Scientist: The binder covers an exposed strand and a neighbouring helix on the target, a chemotaxis phosphatase CheX-like domain-containing protein from Pseudomonadota.

The target sequence is: MANLNEDELKVFVEAVRHYFQHQTGKQAEIRASYLADIGMPRYDYTGLITLSGKFRGCVYFSAPRLMVRELLIQLQEPDTREDNLLDAVGEVANTIAGNARRHFGNALDISVPVTIRGESEAIRSSVRARPFAILLRWQRHEAVVVVDIDSAN

The starting 71-residue minibinder is: PTVTIRLSSGGIVILYYDDADDLPDPDGALVRFFKSLTPEEQREVLEVVKEEAPDSDDLQKLYDYLLRYAQ

The predicted pose of the binder on its target:
């Protein structure tokens, strides 16, 4: 079992920057990223992707309702109903994981996203190792991307 | 630019100070993360930020800010 190294973790940071810049034209500000045994920040809406193949684990994106609503508006989706907010966070997580997958090649298989409003045991039970949290700010909202991935041997 | 802190507990913290226009929110995720560290881990973060601060006004501001939440 081996955690991703610093350079591999930075691939996910760049995947986050790439997502917001290319999808919305508005850059996300990364405030910090960390790898520690400490509880993960969560917000109102979470999209979670399970990873398998050469690496195993999960990636999730969690954001407050107002941020997800603004994201939909920037993507020219005028219908900001609850189901669309959930779909949006799933798509963010999926795209970030997909952007990161380009760096790792075929070593990384990506699941269908799971979308969650509020607290969920699914998030807690999906994290197995020391998480790498990427704290970001976009359009004055704070959000997080959490990467919890180990080498599968 | 970034500053990387390798915690004695085995964790890694990477702070991104050129990407920030403002200090972190008092109830924001960075402050919550910092408060969740042990006193020793907090000291380790602060020591590295202070060592790098002479080269960056942004890091000096971040140091002074985080120090308020230590312990």
């Amino acid at each position: 079992m081996a955690n991703l190294n610093e350079d591999e973790l930075k691939v996910f940071v760049e995947a986050v920057r790439h997502y917001f810049q290319h999808q919305t034209g508005k850059q996300a500000e990364i405030r910090a990223s960390y790898l520690a045994d400490i509880g993960m920040p969560r917000y109102d809406y979470t999209g979670l992707i399970t990873l398998s193949g050469k690496f195993r684990g999960c990636v999730y994106f969690s954001a407050p309702r107002l941020m997800v609503r603004e994201l939909l508006i920037q993507l020219q989706e005028p219908d900001t109903r609850e189901d669309n907010l959930l779909d949006a966070v799933g798509e963010v997580a999926n795209t970030i994981a997909g952007n990161a997958r380009r760096h790792f090649g075929n070593a990384l298989d990506i699941s269908v996203p799971v979308t969650i409003r509020g607290e969920s045991e699914a998030i807690r039970s999906s994290v197995r190792a020391r998480p790498f949290a990427i704290l970001l700010r976009w359009q004055r909202h704070e959000a997080v991307v959490v990467v919890d991935i180990d080498s599968a041997n | 630019p970034t500053v990387t802190i390798r915690l004695s507990s085995g964790g890694i913290v990477i702070l991104y100070y050129d990407d920030a226009d403002d200090l972190p929110d008092p109830d924001g995720a960075l402050v919550r993360f910092f408060k969740s560290l042990t006193p020793e881990e907090q000291r380790e973060v602060l020591e590295v930020v202070k060592e790098e601060a002479p080269d960056s006004d942004d890091l000096q501001k971040l140091y002074d800010y985080l120090l308020r939440y230590a312990q």

How do they meet?

Colleague: The binder's second strand pairs, backbone to backbone, with target Arg31, Ser33 and Leu35, while its first helix rests on target Tyr34 and Leu135. All structures and outcomes here are computed predictions, not measurements.

Scientist: Binder Ile14 lies against target Glu6 and Phe132. What does Ile14 to Phe do?

Colleague: Predicted affinity holds level, so Ile stays. The ring adds contact with target Ser33, but binder Thr4 loses its hydrogen bond to target Glu6, perhaps cancelling the benefit.

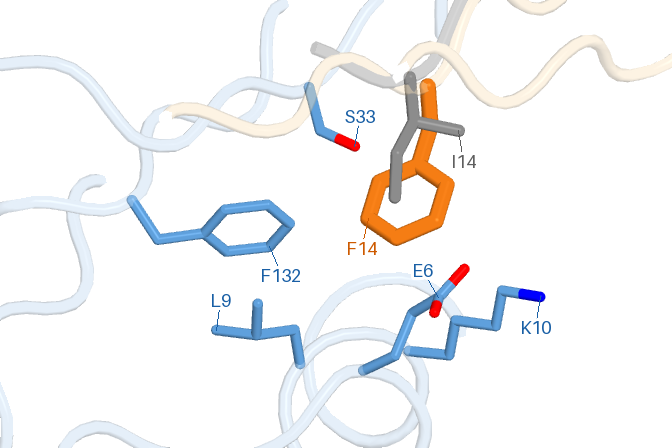
Ile14 to Phe, with the old side chain gray, the new one orange, and target residues including Glu6, Ser33 and Phe132 blue. Dashes in these pictures mark polar contacts in a single prediction; the text follows the consensus of the predictions, so the two can differ.

Scientist: And Ala29 to Arg? The alanine touches target Leu135, and its backbone hydrogen-bonds to target Glu142.

Colleague: That is a predicted loss. The variant has no reliable placement; arginine may be too long for this spot.

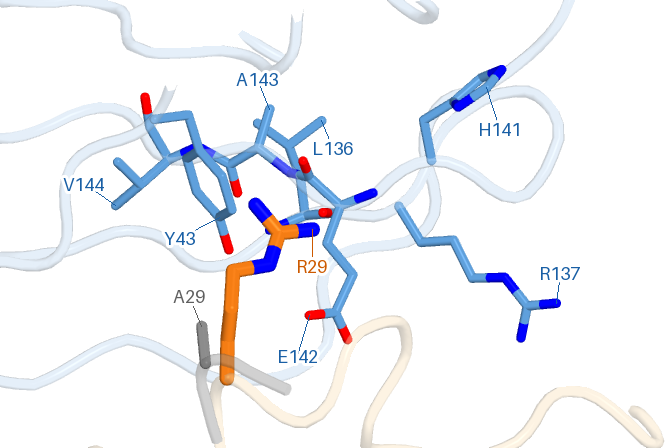
Ala29 to Arg, overlaid on the earlier pose near target Tyr43, Arg137 and Glu142.

Scientist: What about Leu15 to Val, where the leucine only grazes target Arg31 and Ala32?

Colleague: It scores below the working design. Its position is uncertain, and such faint contacts don't explain the loss.

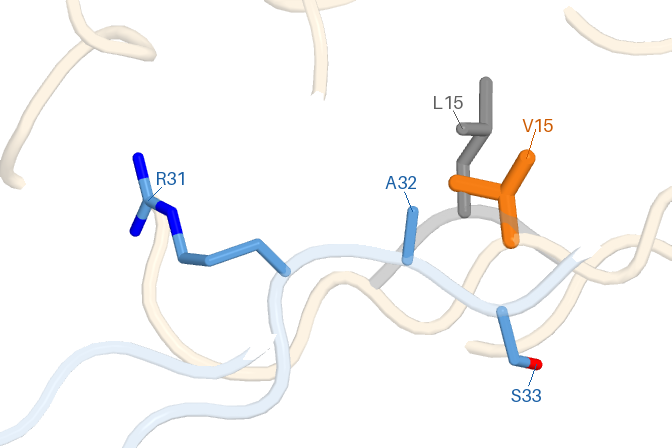
Leu15 to Val beside target Arg31, Ala32 and Ser33.

Scientist: Take Asp18 to Glu with Ser36 to Ala. The aspartate has no steady partner, and the serine brushes target Ile38.

Colleague: A large predicted gain, and both changes enter the working design. Neither adds contacts itself, but binder Tyr16, Pro24 and Phe33 now meet target Ser33, Arg31 and Ile38 respectively, while binder Ile14 leaves target Glu6. Alanine may steady the helix, though neither change is tested alone.

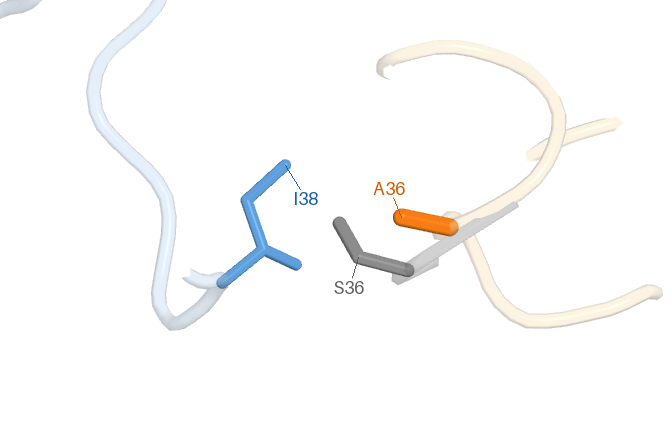
Ser36 to Ala beside target Ile38.

Scientist: How about Ile12 to Met with Phe33 to Trp? The isoleucine pairs with target Leu35 through the backbone, and the phenylalanine sits on target Tyr34 and Ile38.

Colleague: Predicted affinity falls sharply. Methionine reaches target Phe132, but binder Ile14 loses that contact, and tryptophan gives up target Ile38. Either replacement could be disturbing the fit.

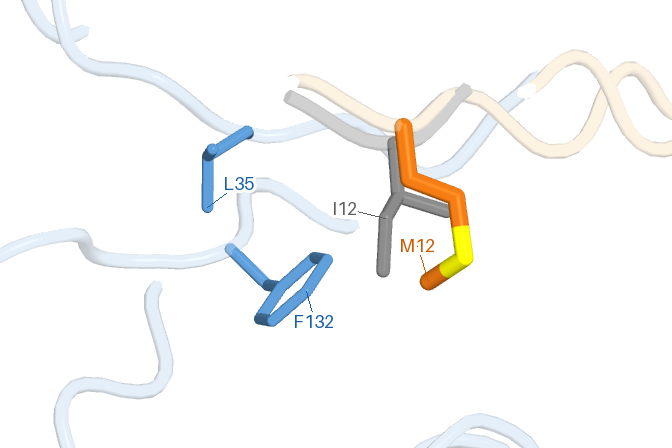
Ile12 to Met with target Leu35 and Phe132.

Scientist: And Gly10 to Asp with Ala29 to Asn? The glycine's backbone bonds to target Arg130, and the alanine still meets target Leu135 and Glu142.

Colleague: The pair scores far below the working design, with no dependable pose. The strand may need glycine's flexibility, or polar asparagine may suit the target leucine poorly.

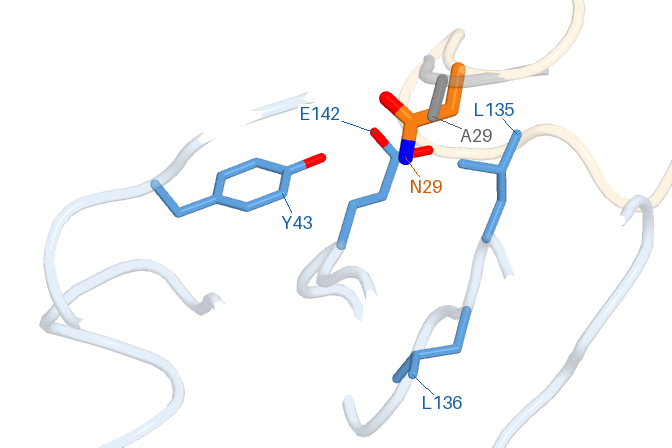
Ala29 to Asn, overlaid on the earlier pose near target Tyr43, Leu135 and Glu142.

Scientist: What of Ile14 to Leu with Tyr16 to Trp? The isoleucine touches target Phe132, while the tyrosine nestles among target Val13 and Ile30 through Ser33.

Colleague: They bring a large predicted loss, and the arrangement becomes uncertain. Tryptophan may overfill the tyrosine's site, although leucine could share the blame.

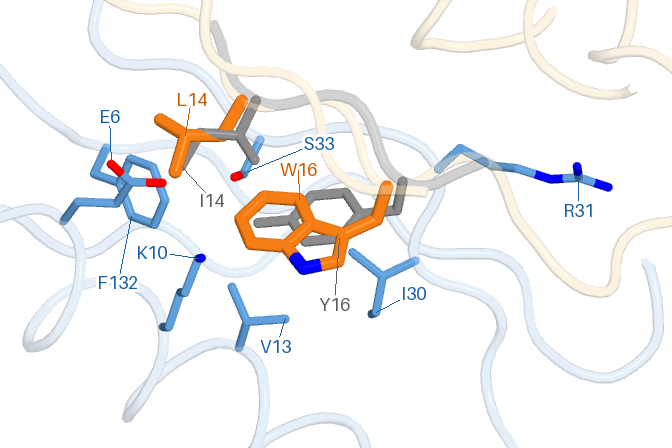
Tyr16 to Trp and Ile14 to Leu near target Val13, Ile30, Ser33 and Phe132.

Scientist: Consider Leu23 to Phe with Leu30 to Lys. The first leucine skims target Arg31, and the second now rests against it.

Colleague: Predicted affinity drops steeply. No clear pose emerges, but lysine beside arginine could bring charge repulsion. The phenylalanine's part is unknown.

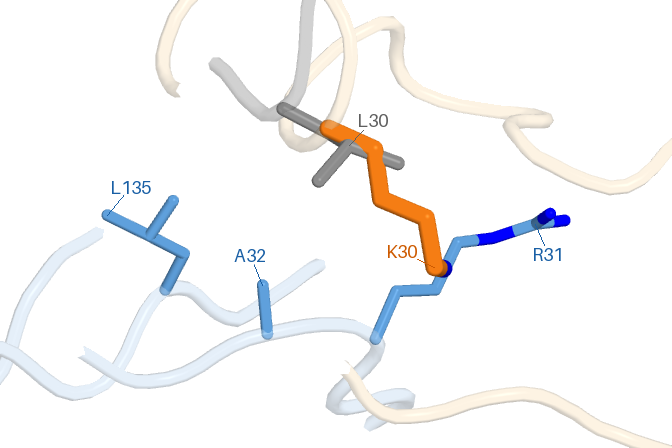
Leu30 to Lys, overlaid on the earlier pose near target Arg31, Ala32 and Leu135.

Scientist: What does Ile12 to Lys do, at the backbone pairing with target Leu35?

Colleague: It scores far below the working design and cannot be placed reliably. A branched, nonpolar side chain probably supports this strand better.

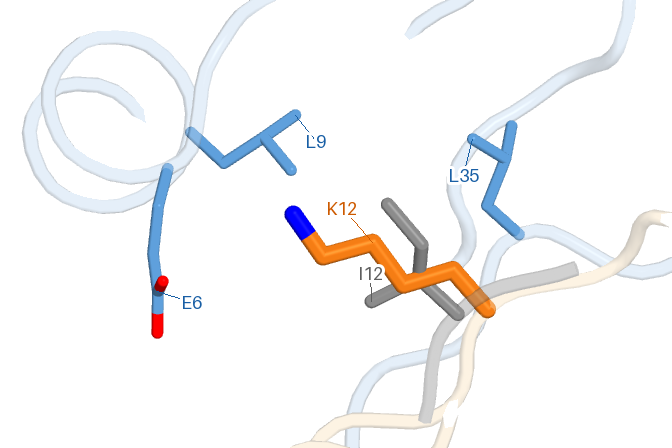
Ile12 to Lys near target Glu6, Leu9 and Leu35.

Scientist: And Leu30 to Phe, where the leucine leans on target Arg31?

Colleague: Predicted affinity rises strongly, and the change is kept. The ring touches both target Arg31 and Ala32, so its broad face probably covers that stretch of strand more fully.

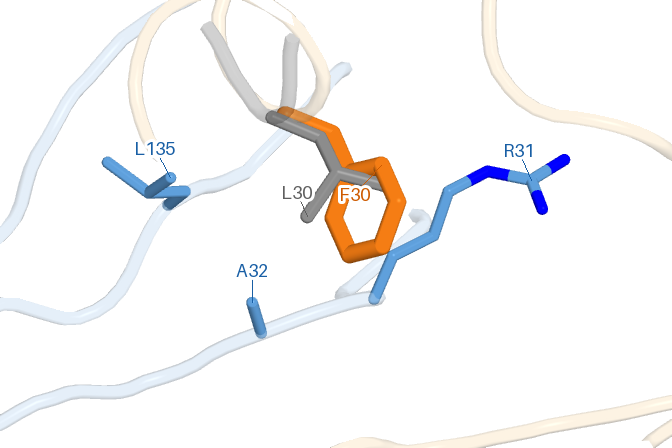
Leu30 to Phe with target Arg31, Ala32 and Leu135.

Scientist: How does Ile14 to Phe fare in this setting, with the isoleucine against target Lys10 and Phe132?

Colleague: Again it scores about the same, and Ile remains. The ring adds target Glu6 and Leu9, but binder Thr4 loses its hold on that glutamate, apparently an even trade.

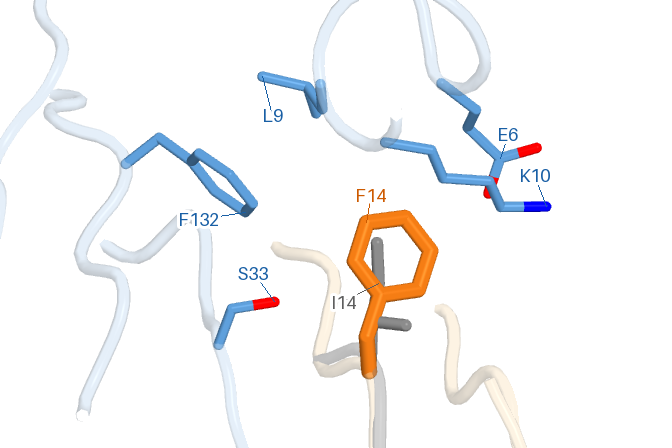
Ile14 to Phe among target Glu6, Leu9, Lys10 and Phe132.

Scientist: What about Ile14 to Thr at that same site, plus Phe33 to His? The phenylalanine now spans target Tyr34, Ile38 and Leu135.

Colleague: The predicted loss is large, and the placement is doubtful. Both changes put smaller, more polar groups against largely oily surfaces, so either could be responsible.

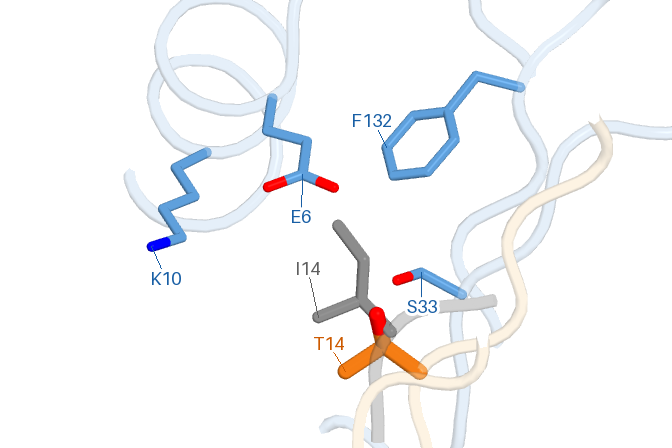
Ile14 to Thr near target Glu6, Lys10 and Phe132.

Scientist: Take Asp19 to Gly with Gly28 to Ser, both in loops. The aspartate now has no lasting contact, and the glycine just reaches target Glu142.

Colleague: This variant scores above the working design and replaces it. Contacts at both positions stay the same and don't explain the gain.

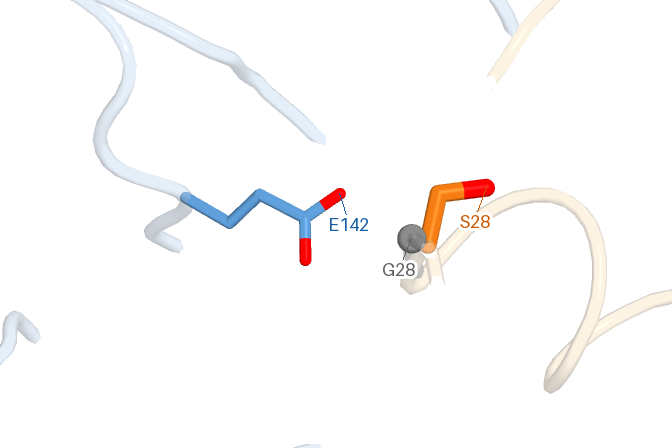
Gly28 to Ser beside target Glu142.

Scientist: And Ile12 to Lys with Ala29 to Ile? The old isoleucine pairs with target Leu35, and the alanine meets target Leu135 and Glu142.

Colleague: Predicted affinity falls a long way. Lysine forms a salt bridge with target Glu6, and binder Ile29 adds packing against target Pro41 and Glu142, yet binder Thr2 and Ile14 both lose target Lys10. The lysine alone is already costly, so it plausibly contributes here.

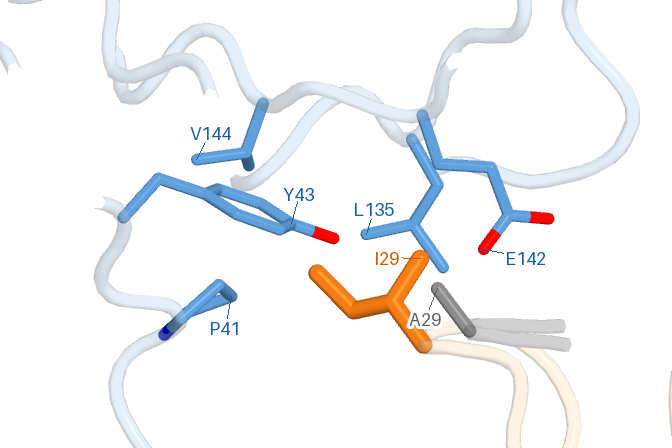
Ala29 to Ile among target Pro41, Leu135 and Glu142.

Scientist: What does Asp57 to Pro do in the binder's third helix, where the aspartate has no regular target contact?

Colleague: The prediction hardly moves, and Asp stays. Proline finds no partner either, probably being too far from the interface.

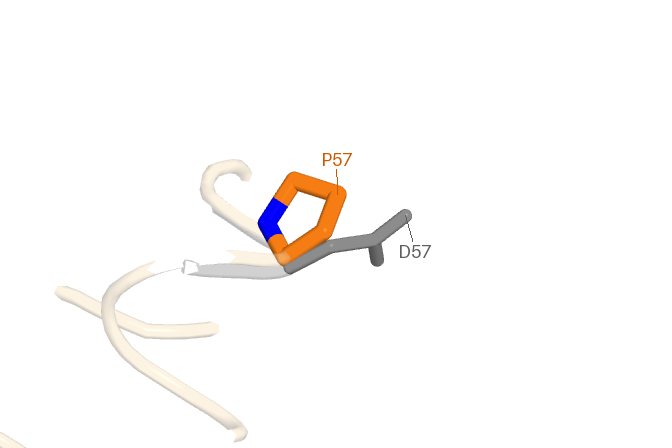
Asp57 to Pro, with no target residue close enough to draw.

Scientist: And Asp22 to Glu? The aspartate makes a backbone hydrogen bond and a salt bridge with target Arg31, but lies near negatively charged target Glu29.

Colleague: Predicted affinity is essentially unchanged, so the change is dropped. Glutamate keeps only the backbone bond; losing an attraction and a repulsion together may balance out.

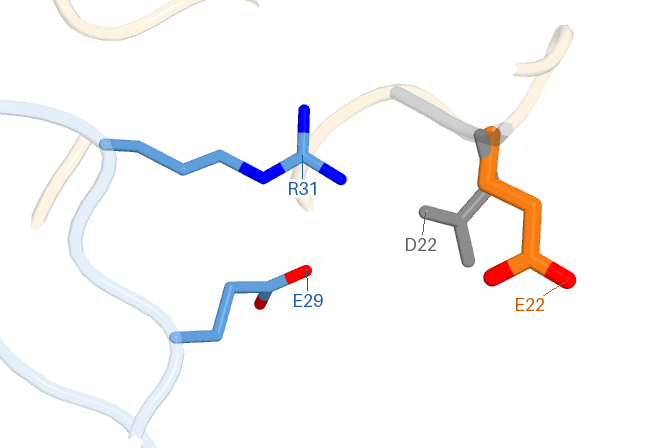
Asp22 to Glu with target Glu29 and Arg31.

Scientist: How about Asp22 to Thr, starting from those same contacts, with Ala29 to Ile beside target Leu135 and Glu142?

Colleague: That gives a predicted loss. Threonine retains just the backbone bond, and isoleucine again reaches target Pro41. Since glutamate sheds the salt bridge harmlessly, bulk at binder position 29 is a reasonable suspect, though unproven.

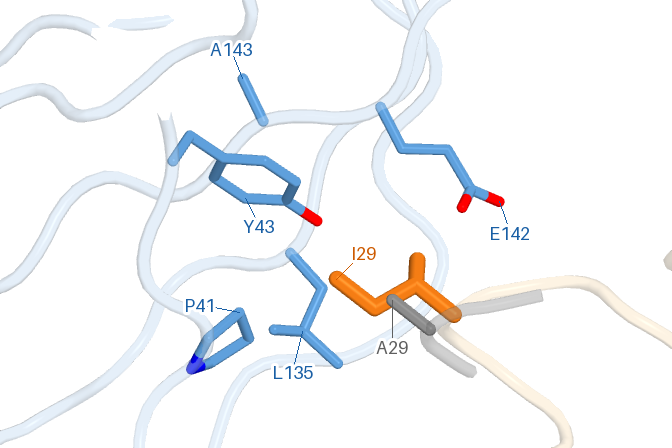
Ala29 to Ile near target Pro41, Tyr43, Leu135 and Glu142.

Scientist: Which design comes out best overall?

Colleague: The one carrying Asp18 to Glu, Ser36 to Ala, Leu30 to Phe, Asp19 to Gly and Gly28 to Ser. It scores far above the start, with a confidently predicted interface.

Its sequence is: PTVTIRLSSGGIVILYYEGADDLPDPDSAFVRFFKALTPEEQREVLEVVKEEAPDSDDLQKLYDYLLRYAQ

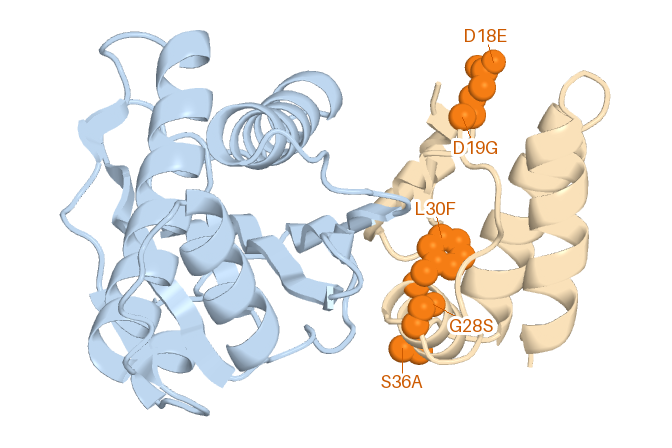
The final complex, with the target pale blue, the binder pale orange, and side chains that differ from the start as orange spheres.

Scientist: So what does this target want from a binder?

Colleague: The predictions favor a paired strand, with binder Ile12, Ile14 and Tyr16 bonded to the backbone of target Leu35, Ser33 and Arg31. Binder position 12 does best with isoleucine, 14 accepts nonpolar Ile or Phe, and tyrosine at 16 supplies both packing and a hydrogen bond. Alongside, polar binder Thr2, Thr4 and Arg6 engage target Lys10 and Glu6.

On the binder's helix, they favor small Ala29 against target Leu135, aromatic Phe30 over target Arg31 and Ala32, and Phe33 across target Tyr34, Ile38 and Leu135. Of these, only Phe30 has an isolated gain behind it. They disfavor lysine at binder position 12, valine at 15 and arginine at 29. Less certainly, because the changes come in pairs, they also argue against other large residues at 29, a positive charge at 30, and replacing binder Gly10, Tyr16 or Phe33.